The starting design is a 94-residue minibinder set against a glycerophosphodiester phosphodiesterase from Halobacteria.

Target: MRAFAHRGCPVLAPENTLAAFRAATPRLPCVELDVRRCGSGELVVFHDETVDRMTDGSGAVADATLSELQELRVGDSSESIPTLAAVFDALPDSTFVNVELKESGLATDLAAIVADVPNEVLVSSFDADALREIREASALPVAYLFADDWADSLAVAVDLDCAAVHPYYELLSAARVGEAQDAGFDVNTWTVPDRETVERLRQWGVDGVIVDDPALVAEKETESS

Starting binder: DEFIDDLLDRSDSVEDFIENHPAPSRRYLESLASLPSALARRSVSKEEYERLIEYLDEAYEAEAAELGDPDSEDGRRLESIYRRTRARLLENKH

The two are predicted to dock like this:
């Protein structure tokens, strides 16, 4: 079972920042991050449609140039919004990267950015059309994200020839994990909230867990003998 | 849609939104179907999404209990609205 640092694990540093990824990668073998296109056309790593929650600015990511976005500071930190390329430059070569596409129309630029990176890359989205574009433009493996309609969502993943399915963790059971794996999918589930849930999912044999805190998957905490 | 946007605009917080809403009803739950779209362009934390999901769960349970028959046309429709709305909130949070 692999653990993915959701947005670089927000408990360590502000989400989707170089600081977060640098803090997470010594602890977890995989990272998950969110990608959008900004107003000047570059792919940036940012979760929300607007900058208001996570930065000292306001307005839509799609309306701001890269230069304008990089003047903003993320959280109460000195971190800027990174480009996708800058994140890959900062990551260890061995880090497995789950790239979540927040919109369609990114496939050509994503494929170009990752063409020569040493990292393994898995592309996920809630948007089936975004994943179809990736399949048409590249050989990159894709994963379908979903939070409802297990049977219909699994059928979408089959139609897209996904390498993985990324269901919301409450949809899972031991039987459903087996069903998805028998269909040829890895099962990576999100966002797993506590150690008890991580251990139950491990017993069911999920391939990965997406977490906000690396302590949730740590084998040893301060135990006394 | 415009109703939920207006409530959100008047609210100081998610707690304030929850407290200032009309009493739970089928019509109100149907209005909550627009909540994910209304929140997508707003500043909403992970903890606020978790609280909204709990609120939606409680509102659905109360209305479903009042209907009495989950297999009726009204019961199935209510469940479908609830499940879809809940999934979209989870998607926004992820």
């Amino acid at each position: 079972m692999r653990a993915f640092a959701h947005r670089g694990c927000p408990v360590l540093a502000p989400e989707n920042t170089l600081a977060a990824f640098r803090a997470a990668t010594p602890r977890l073998p995989c990272v998950e991050l969110d990608v959008r296109r900004c107003g000047s056309g570059e792919l940036v790593v940012f979760h929300d449609e607007t900058v208001d929650r996570m930065t000292d600015g306001s307005g839509a990511v799609a309306d701001a140039t890269l230069s304008e976005l990089q003047e903003l500071r993320v959280g109460d930190s000195s971190e800027s919004i990174p480009t996708l390329a800058a994140v890959f430059d900062a990551l260890p070569d061995s880090t497995f990267v789950n790239v979540e596409l927040k919109e369609s129309g990114l496939a050509t630029d994503l494929a170009a950015i990752v063409a020569d990176v040493p990292n393994e890359v898995l592309v996920s989205s809630f948007d089936a059309d975004a994943l179809r574009e990736i399949r048409e433009a590249s050989a990159l493996p894709v994963a379908y994200l979903f939070a409802d309609d297990w049977a219909d969502s699994l059928a979408v993943a089959v139609d897209l020839d996904c390498a993985a399915v990324h269901p919301y963790y409450e949809l899972l059971s031991a039987a459903r994990v087996g069903e998805a794996q028998d269909a040829g999918f890895d099962v990576n589930t999100w966002t797993v909230p506590d150690r008890e849930t991580v251990e139950r999912l491990r017993q069911w044999g999920v391939d990965g867990v997406i977490v906000d805190d690396p302590a949730l998957v740590a084998e040893k905490e301060t135990e006394s003998s | 849609d415009e109703f939920i946007d207006d409530l959100l605009d008047r609210s100081d917080s998610v707690e304030d939104f929850i407290e200032n809403h009309p009493a739970p009803s089928r019509r109100y739950l149907e209005s909550l179907a627009s909540l994910p779209s209304a929140l997508a362009r707003r500043s909403v934390s992970k903890e606020e999404y978790e609280r909204l999901i709990e609120y939606l769960d409680e509102a659905y349970e109360a209305e479903a209990a009042e209907l009495g028959d989950p297999d009726s046309e009204d019961g199935r429709r209510l469940e479908s609205i609830y499940r879809r709305t809940r999934a979209r909130l989870l998607e926004n949070k992820h």

The binder makes most of its contacts through its fifth helix and the tip beyond it, where H94 reaches in among the target's H6, E100, F126 and W190. Along that helix, L90 rests on target A147 and Y168, while R83 and R86 pair with acidic side chains. Elsewhere, binder S43 lies against target D52 and R53, and K46 forms a salt bridge with target D212. Every structure and binding outcome here comes from prediction, with nothing measured.

Q: Binder R84 only grazes target D148. What does R84A do?

A: Predicted binding is essentially unchanged. Alanine grazes D148 too, so the arginine's charge seems to add little. The starting design stays.

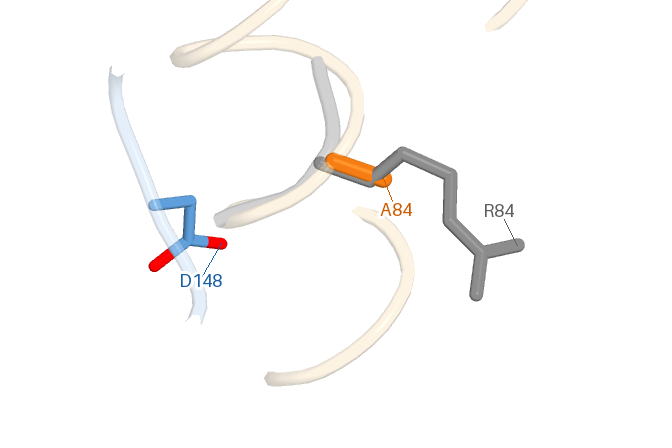
R84A beside target D148, with the old side chain in gray, the new one in orange and the target in blue. These views use one predicted model apiece and draw its polar contacts as dashes; the text goes by what most predictions agree on, which may be fewer bonds.

Q: Binder A40 brushes target E49, and R86 forms a salt bridge with target E170. How does A40D/R86N fare?

A: It is strongly disfavored by the calculation, which finds no reliable pose. An acid beside E49 could be repelled, and asparagine lacks the charge to pair with E170. Either may be responsible.

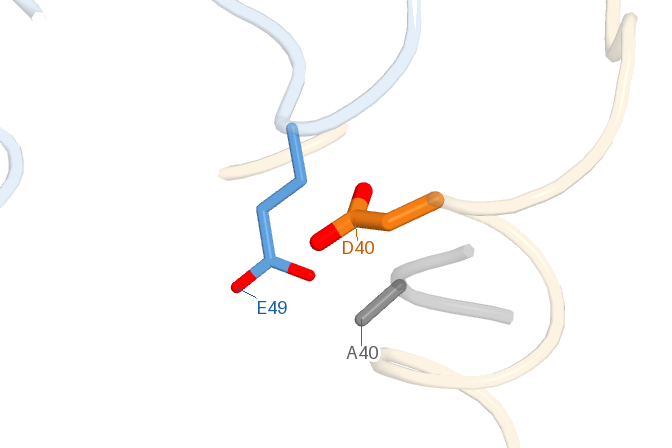
A40D and target E49.

Q: What about A40R alone, at that same light contact with target E49?

A: Predicted binding is stronger, and this becomes the best design so far. Arginine packs against E49, and its reach and positive charge probably suit that acid. The gain comes even though binder S43 loses its hydrogen bond to the target's R53 backbone.

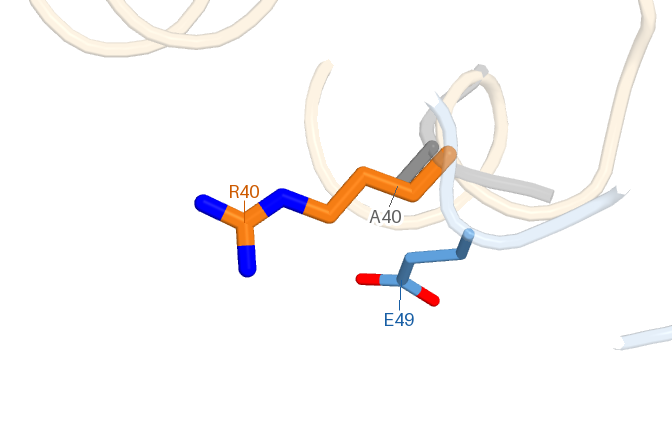
A40R next to target E49.

Q: Binder R40 now lies against target E49, while S45 skims target R53. What follows from R40N/S45D?

A: The design is predicted to bind worse. Asparagine still packs against E49, aspartate only skims R53, and binder S43 gains contact with target D52. Losing the positive charge at 40 is a plausible cause, though S45D may contribute.

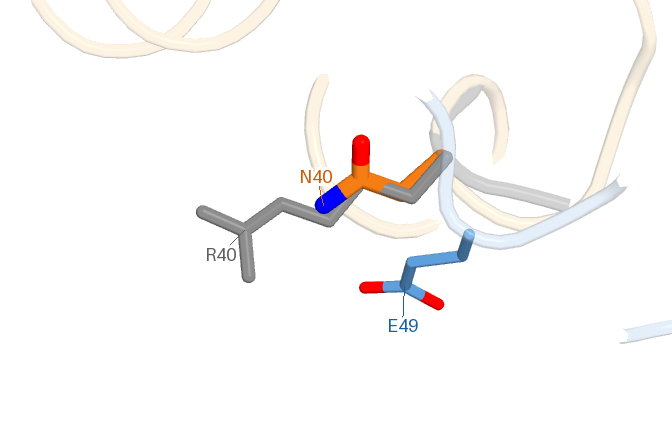
R40N with target E49.

Q: Binder A87 sits against target A147 and D148, and N92 lightly touches target H47. What happens with A87G/N92Q?

A: Predicted binding is much weaker. Glutamine keeps the light touch, but glycine hardly reaches its neighbors, and binder R83 loses its packing and salt bridge with D148. Glycine may loosen the helix as well as remove a useful methyl group, although it is not tested alone.

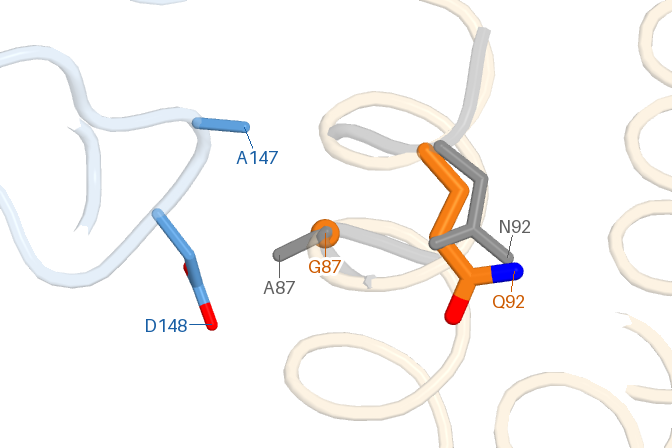
A87G/N92Q, with target A147 and D148 drawn.

Q: How does R40A/S45L affect the binder's packing on target E49 and its slight contact with target R53?

A: The pair is computed to be highly unfavorable. Leucine packs against R53, while alanine scarcely reaches E49. Undoing the earlier gain at 40 probably explains part of the drop, and the new leucine contact does not make up for it.

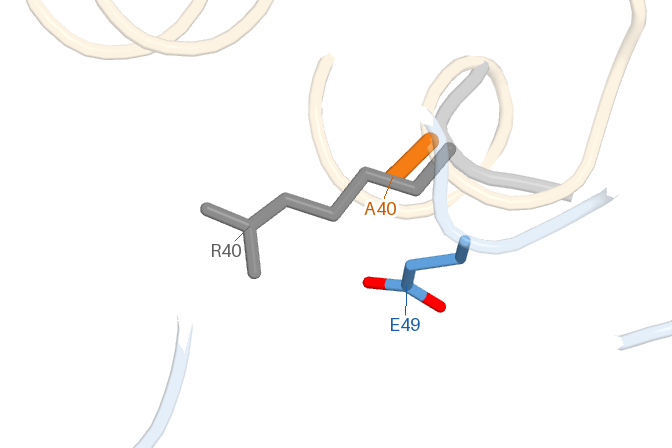
R40A near target E49.

Q: Binder E91 leans on target F126. What does E91Q do?

A: The prediction hardly moves, and the A40R design stays. Glutamine has nearly the same shape and also leans on F126, suggesting that the negative charge is dispensable.

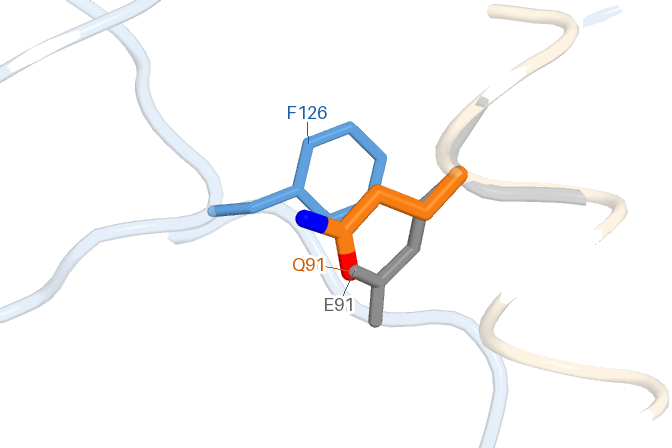
E91Q against target F126.

Q: Binder H94 hydrogen-bonds to target H6, R7, H47, E100 and, in this design, T191, and packs against H6, F126, L145 and W190. How does H94N fare?

A: It is predicted to destabilize the complex. Asparagine keeps the side-chain hydrogen bonds, but the backbone bonds to H6 and R7 go, as does packing against H6 and L145. The histidine ring likely fills this pocket in a way a smaller amide cannot.

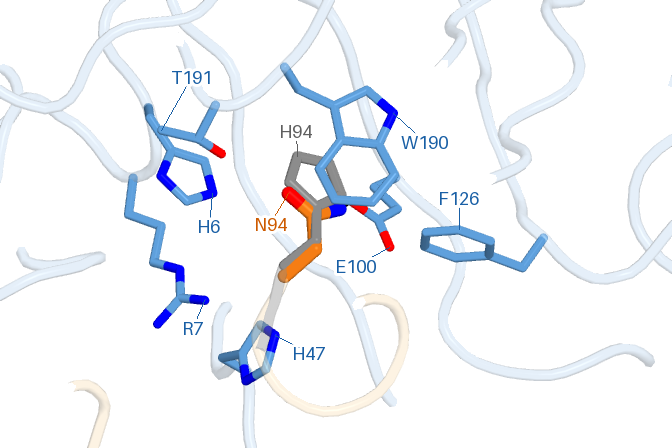
H94N among target H6, R7, H47, E100, F126, W190 and T191.

Q: Binder V44 just touches target R53, and E91 rests on target F126. What comes of V44A/E91K?

A: Predicted binding is weaker. Both contacts persist, and binder S43 even gains a hydrogen bond to target T50, so the contacts leave the decline unexplained.

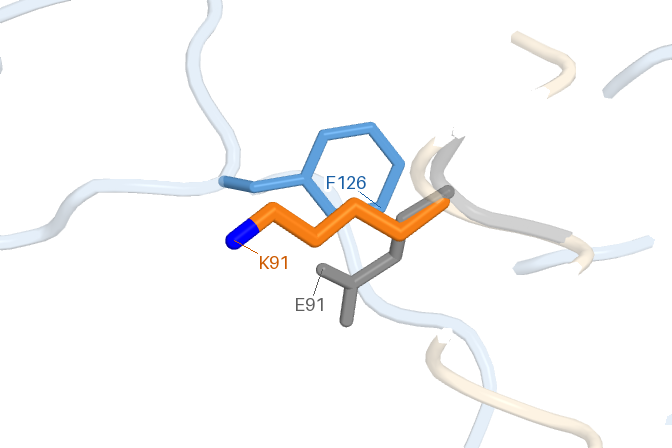
E91K beside target F126.

Q: L90W/E91M replaces the binder residues lying on target A147, Y168 and F126. What is the result?

A: The design is predicted to bind far worse, and in a different pose. Tryptophan now meets target C30, F96 and E120, and methionine meets R2, F96 and D186. Tryptophan may be too bulky for leucine's place, but the two changes cannot be separated.

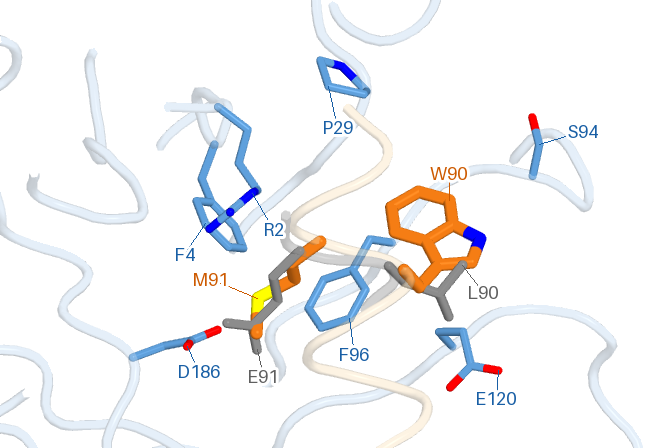
L90W/E91M, with the old binder laid onto the new pose, near target R2, F4, P29, S94, F96, E120 and D186.

Q: Binder V44 and R84 make only glancing contact with target R53 and D148, respectively. How about V44A/R84N?

A: The calculation strongly disfavors it. Alanine still brushes R53, but asparagine has no lasting contact. Binder S43 stops packing against R53, and R83 against D148. Since alanine was tolerated at 84, losing arginine is an unlikely explanation. Asparagine's poor fit in helices, or the smaller residue at 44, may unsettle these neighbors.

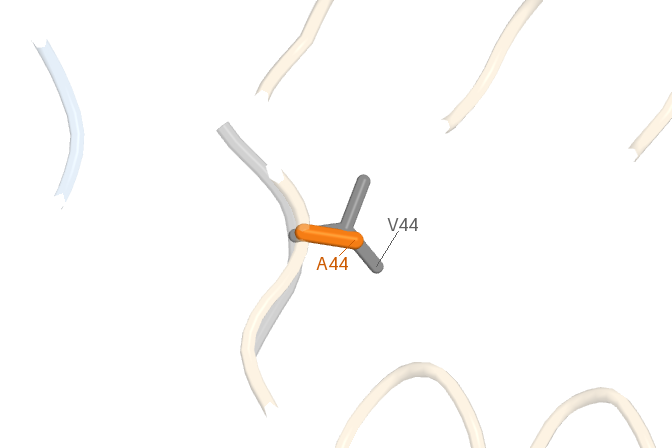
V44A, with no target residue close enough to draw.

Q: What does R40I/E91G do where the binder packs against target E49 and F126?

A: It is computed to be unfavorable. Isoleucine still contacts E49, while glycine only grazes target K102, F126 and W190. Binder S43 gains contacts with target T50 and D52, but these may not offset the lost charge at 40 or the missing side chain at 91.

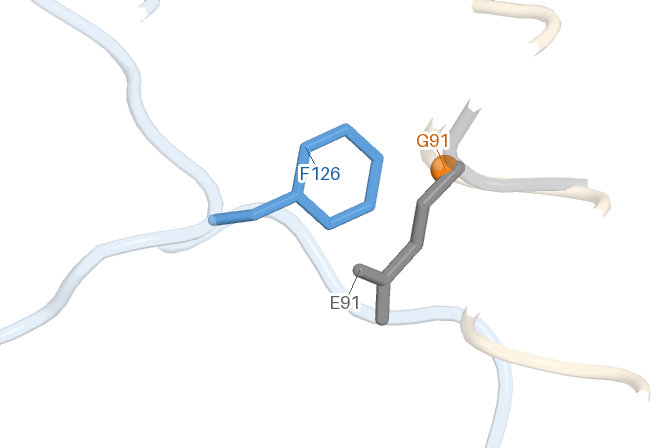
E91G and target F126.

Q: Binder E91 lies on target F126, and H94 occupies the pocket by target H6 and E100. What happens with E91W/H94Y?

A: Predicted binding is far weaker, and no dependable pose emerges. Both replacements are larger, so crowding is a reasonable guess.

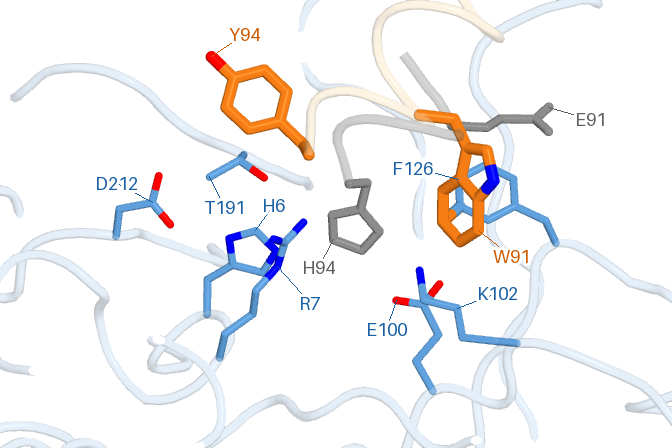
E91W/H94Y with target H6, R7, E100, K102, F126, T191 and D212.

Q: Binder L90 packs against target A147 and Y168, and the K93 backbone hydrogen-bonds to target R7. How does L90F/K93V fare?

A: It is predicted to destabilize the complex substantially. Both positions keep those contacts, but binder H94 stops packing against target H6, and S43 against target R53. A larger ring at 90 or a branched valine in the helix could shift the fit, though the contacts do not settle the cause.

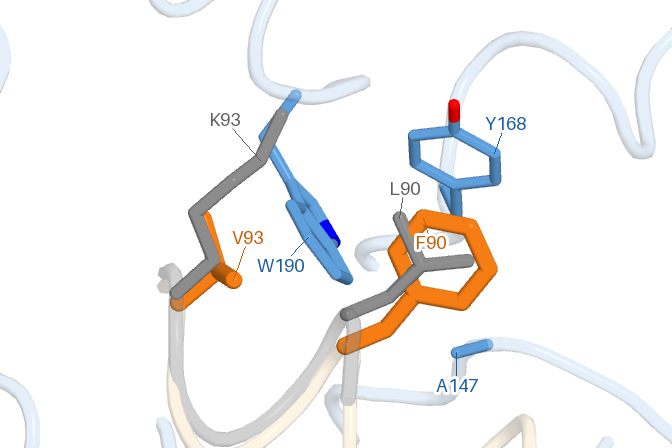
L90F/K93V near target A147, Y168 and W190.

Q: With binder S45 skimming target R53 and E91 on target F126, what does S45L/E91R bring?

A: This design is predicted to bind worse. Leucine packs against R53 and arginine against F126, so lost contact is not the explanation. A positive charge at 91 may be unwelcome, as with lysine, but neither is tried alone.

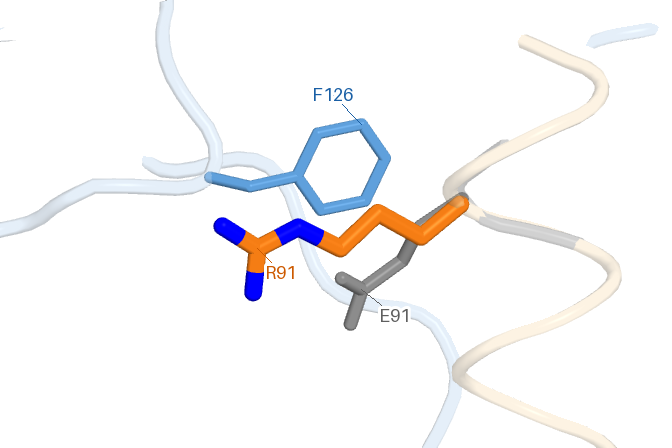
E91R next to target F126.

Q: And E91N alone, at the same contact with target F126?

A: It is disfavored by the calculation. Asparagine still packs against F126, but since glutamine was tolerated, the shorter reach or weaker helix preference probably matters.

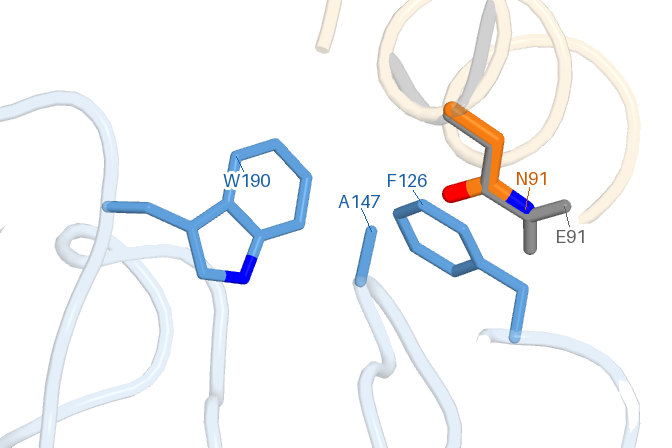
E91N with target F126, A147 and W190.

Q: Binder R83 forms salt bridges with target D148 and D149, and L90 rests on target A147 and Y168. What does R83H/L90R do?

A: It is computed to be very unfavorable, with no trustworthy pose. Histidine is shorter than arginine and mostly neutral, while arginine at 90 puts a charge on a largely nonpolar patch. Either could disrupt the interface.

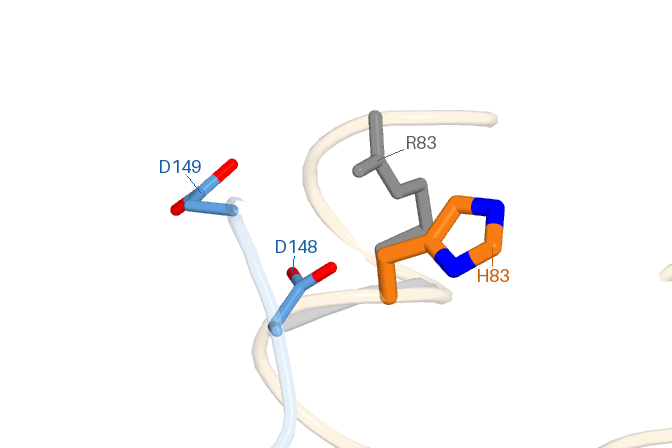
R83H, with the variant laid onto the earlier design's pose, beside target D148 and D149.

Q: Binder R27, in a loop, has no lasting target contact, and K93 bonds to target R7 through its backbone. What comes of R27G/K93M?

A: The design is predicted to bind better, and both changes are kept. Glycine stays off the target and methionine retains the backbone bond. Binder S43 gains packing against target D52, while H94 loses it against target H6. Removing a positive charge near R7 might help, but the contacts give no clear reason, and neither change can take sole credit.

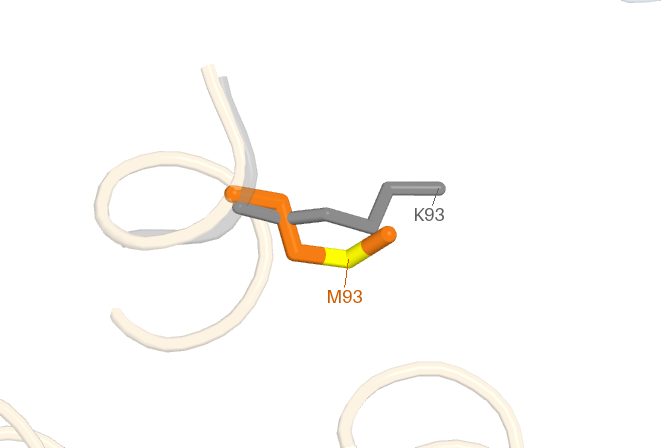
K93M, with no target residue near enough to draw.

The best design overall is R27G/A40R/K93M. Its predicted binding is much stronger than the starting design's, and its interface is modelled with confidence. Here binder R40 forms a salt bridge with target E49, the N92 backbone bonds to target H47, and H94 also packs against target I210.

Final binder: DEFIDDLLDRSDSVEDFIENHPAPSRGYLESLASLPSALRRRSVSKEEYERLIEYLDEAYEAEAAELGDPDSEDGRRLESIYRRTRARLLENMH

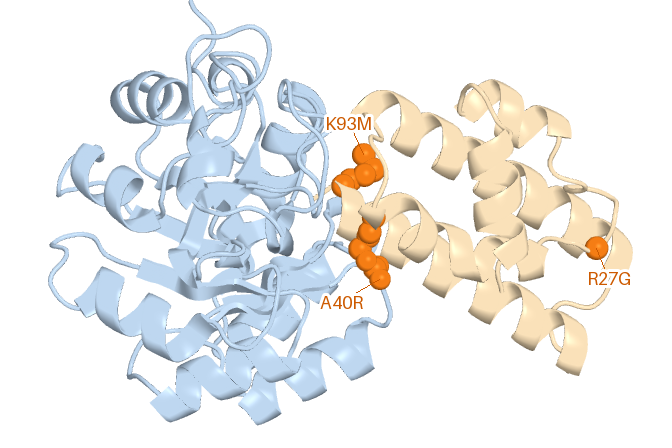
The final complex, with the target in pale blue, the binder in pale orange and the side chains that differ from the start as orange spheres.

For this target, the predictions favor long, positively charged binder side chains facing its acids: R40 at E49, K46 at D212, R83 at D148 and R86 at E170. Of these, only position 40 is tested alone. They also favor histidine at 94, which combines hydrogen bonds with ring packing in the pocket formed by target H6, E100, F126 and W190.

Along the binder's helix, the favored pattern is a small alanine at 87, a leucine at 90 against target A147 and Y168, and glutamate or glutamine at 91 against target F126. Position 93 contacts the target through its backbone, with methionine favored in combination with G27.

The predictions argue against asparagine at 91 or 94. With less certainty, because the changes came in pairs, they also argue against an acid at 40, glycine in the contact helix, positive charge at 90 or 91, and larger aromatic residues at 90, 91 or 94.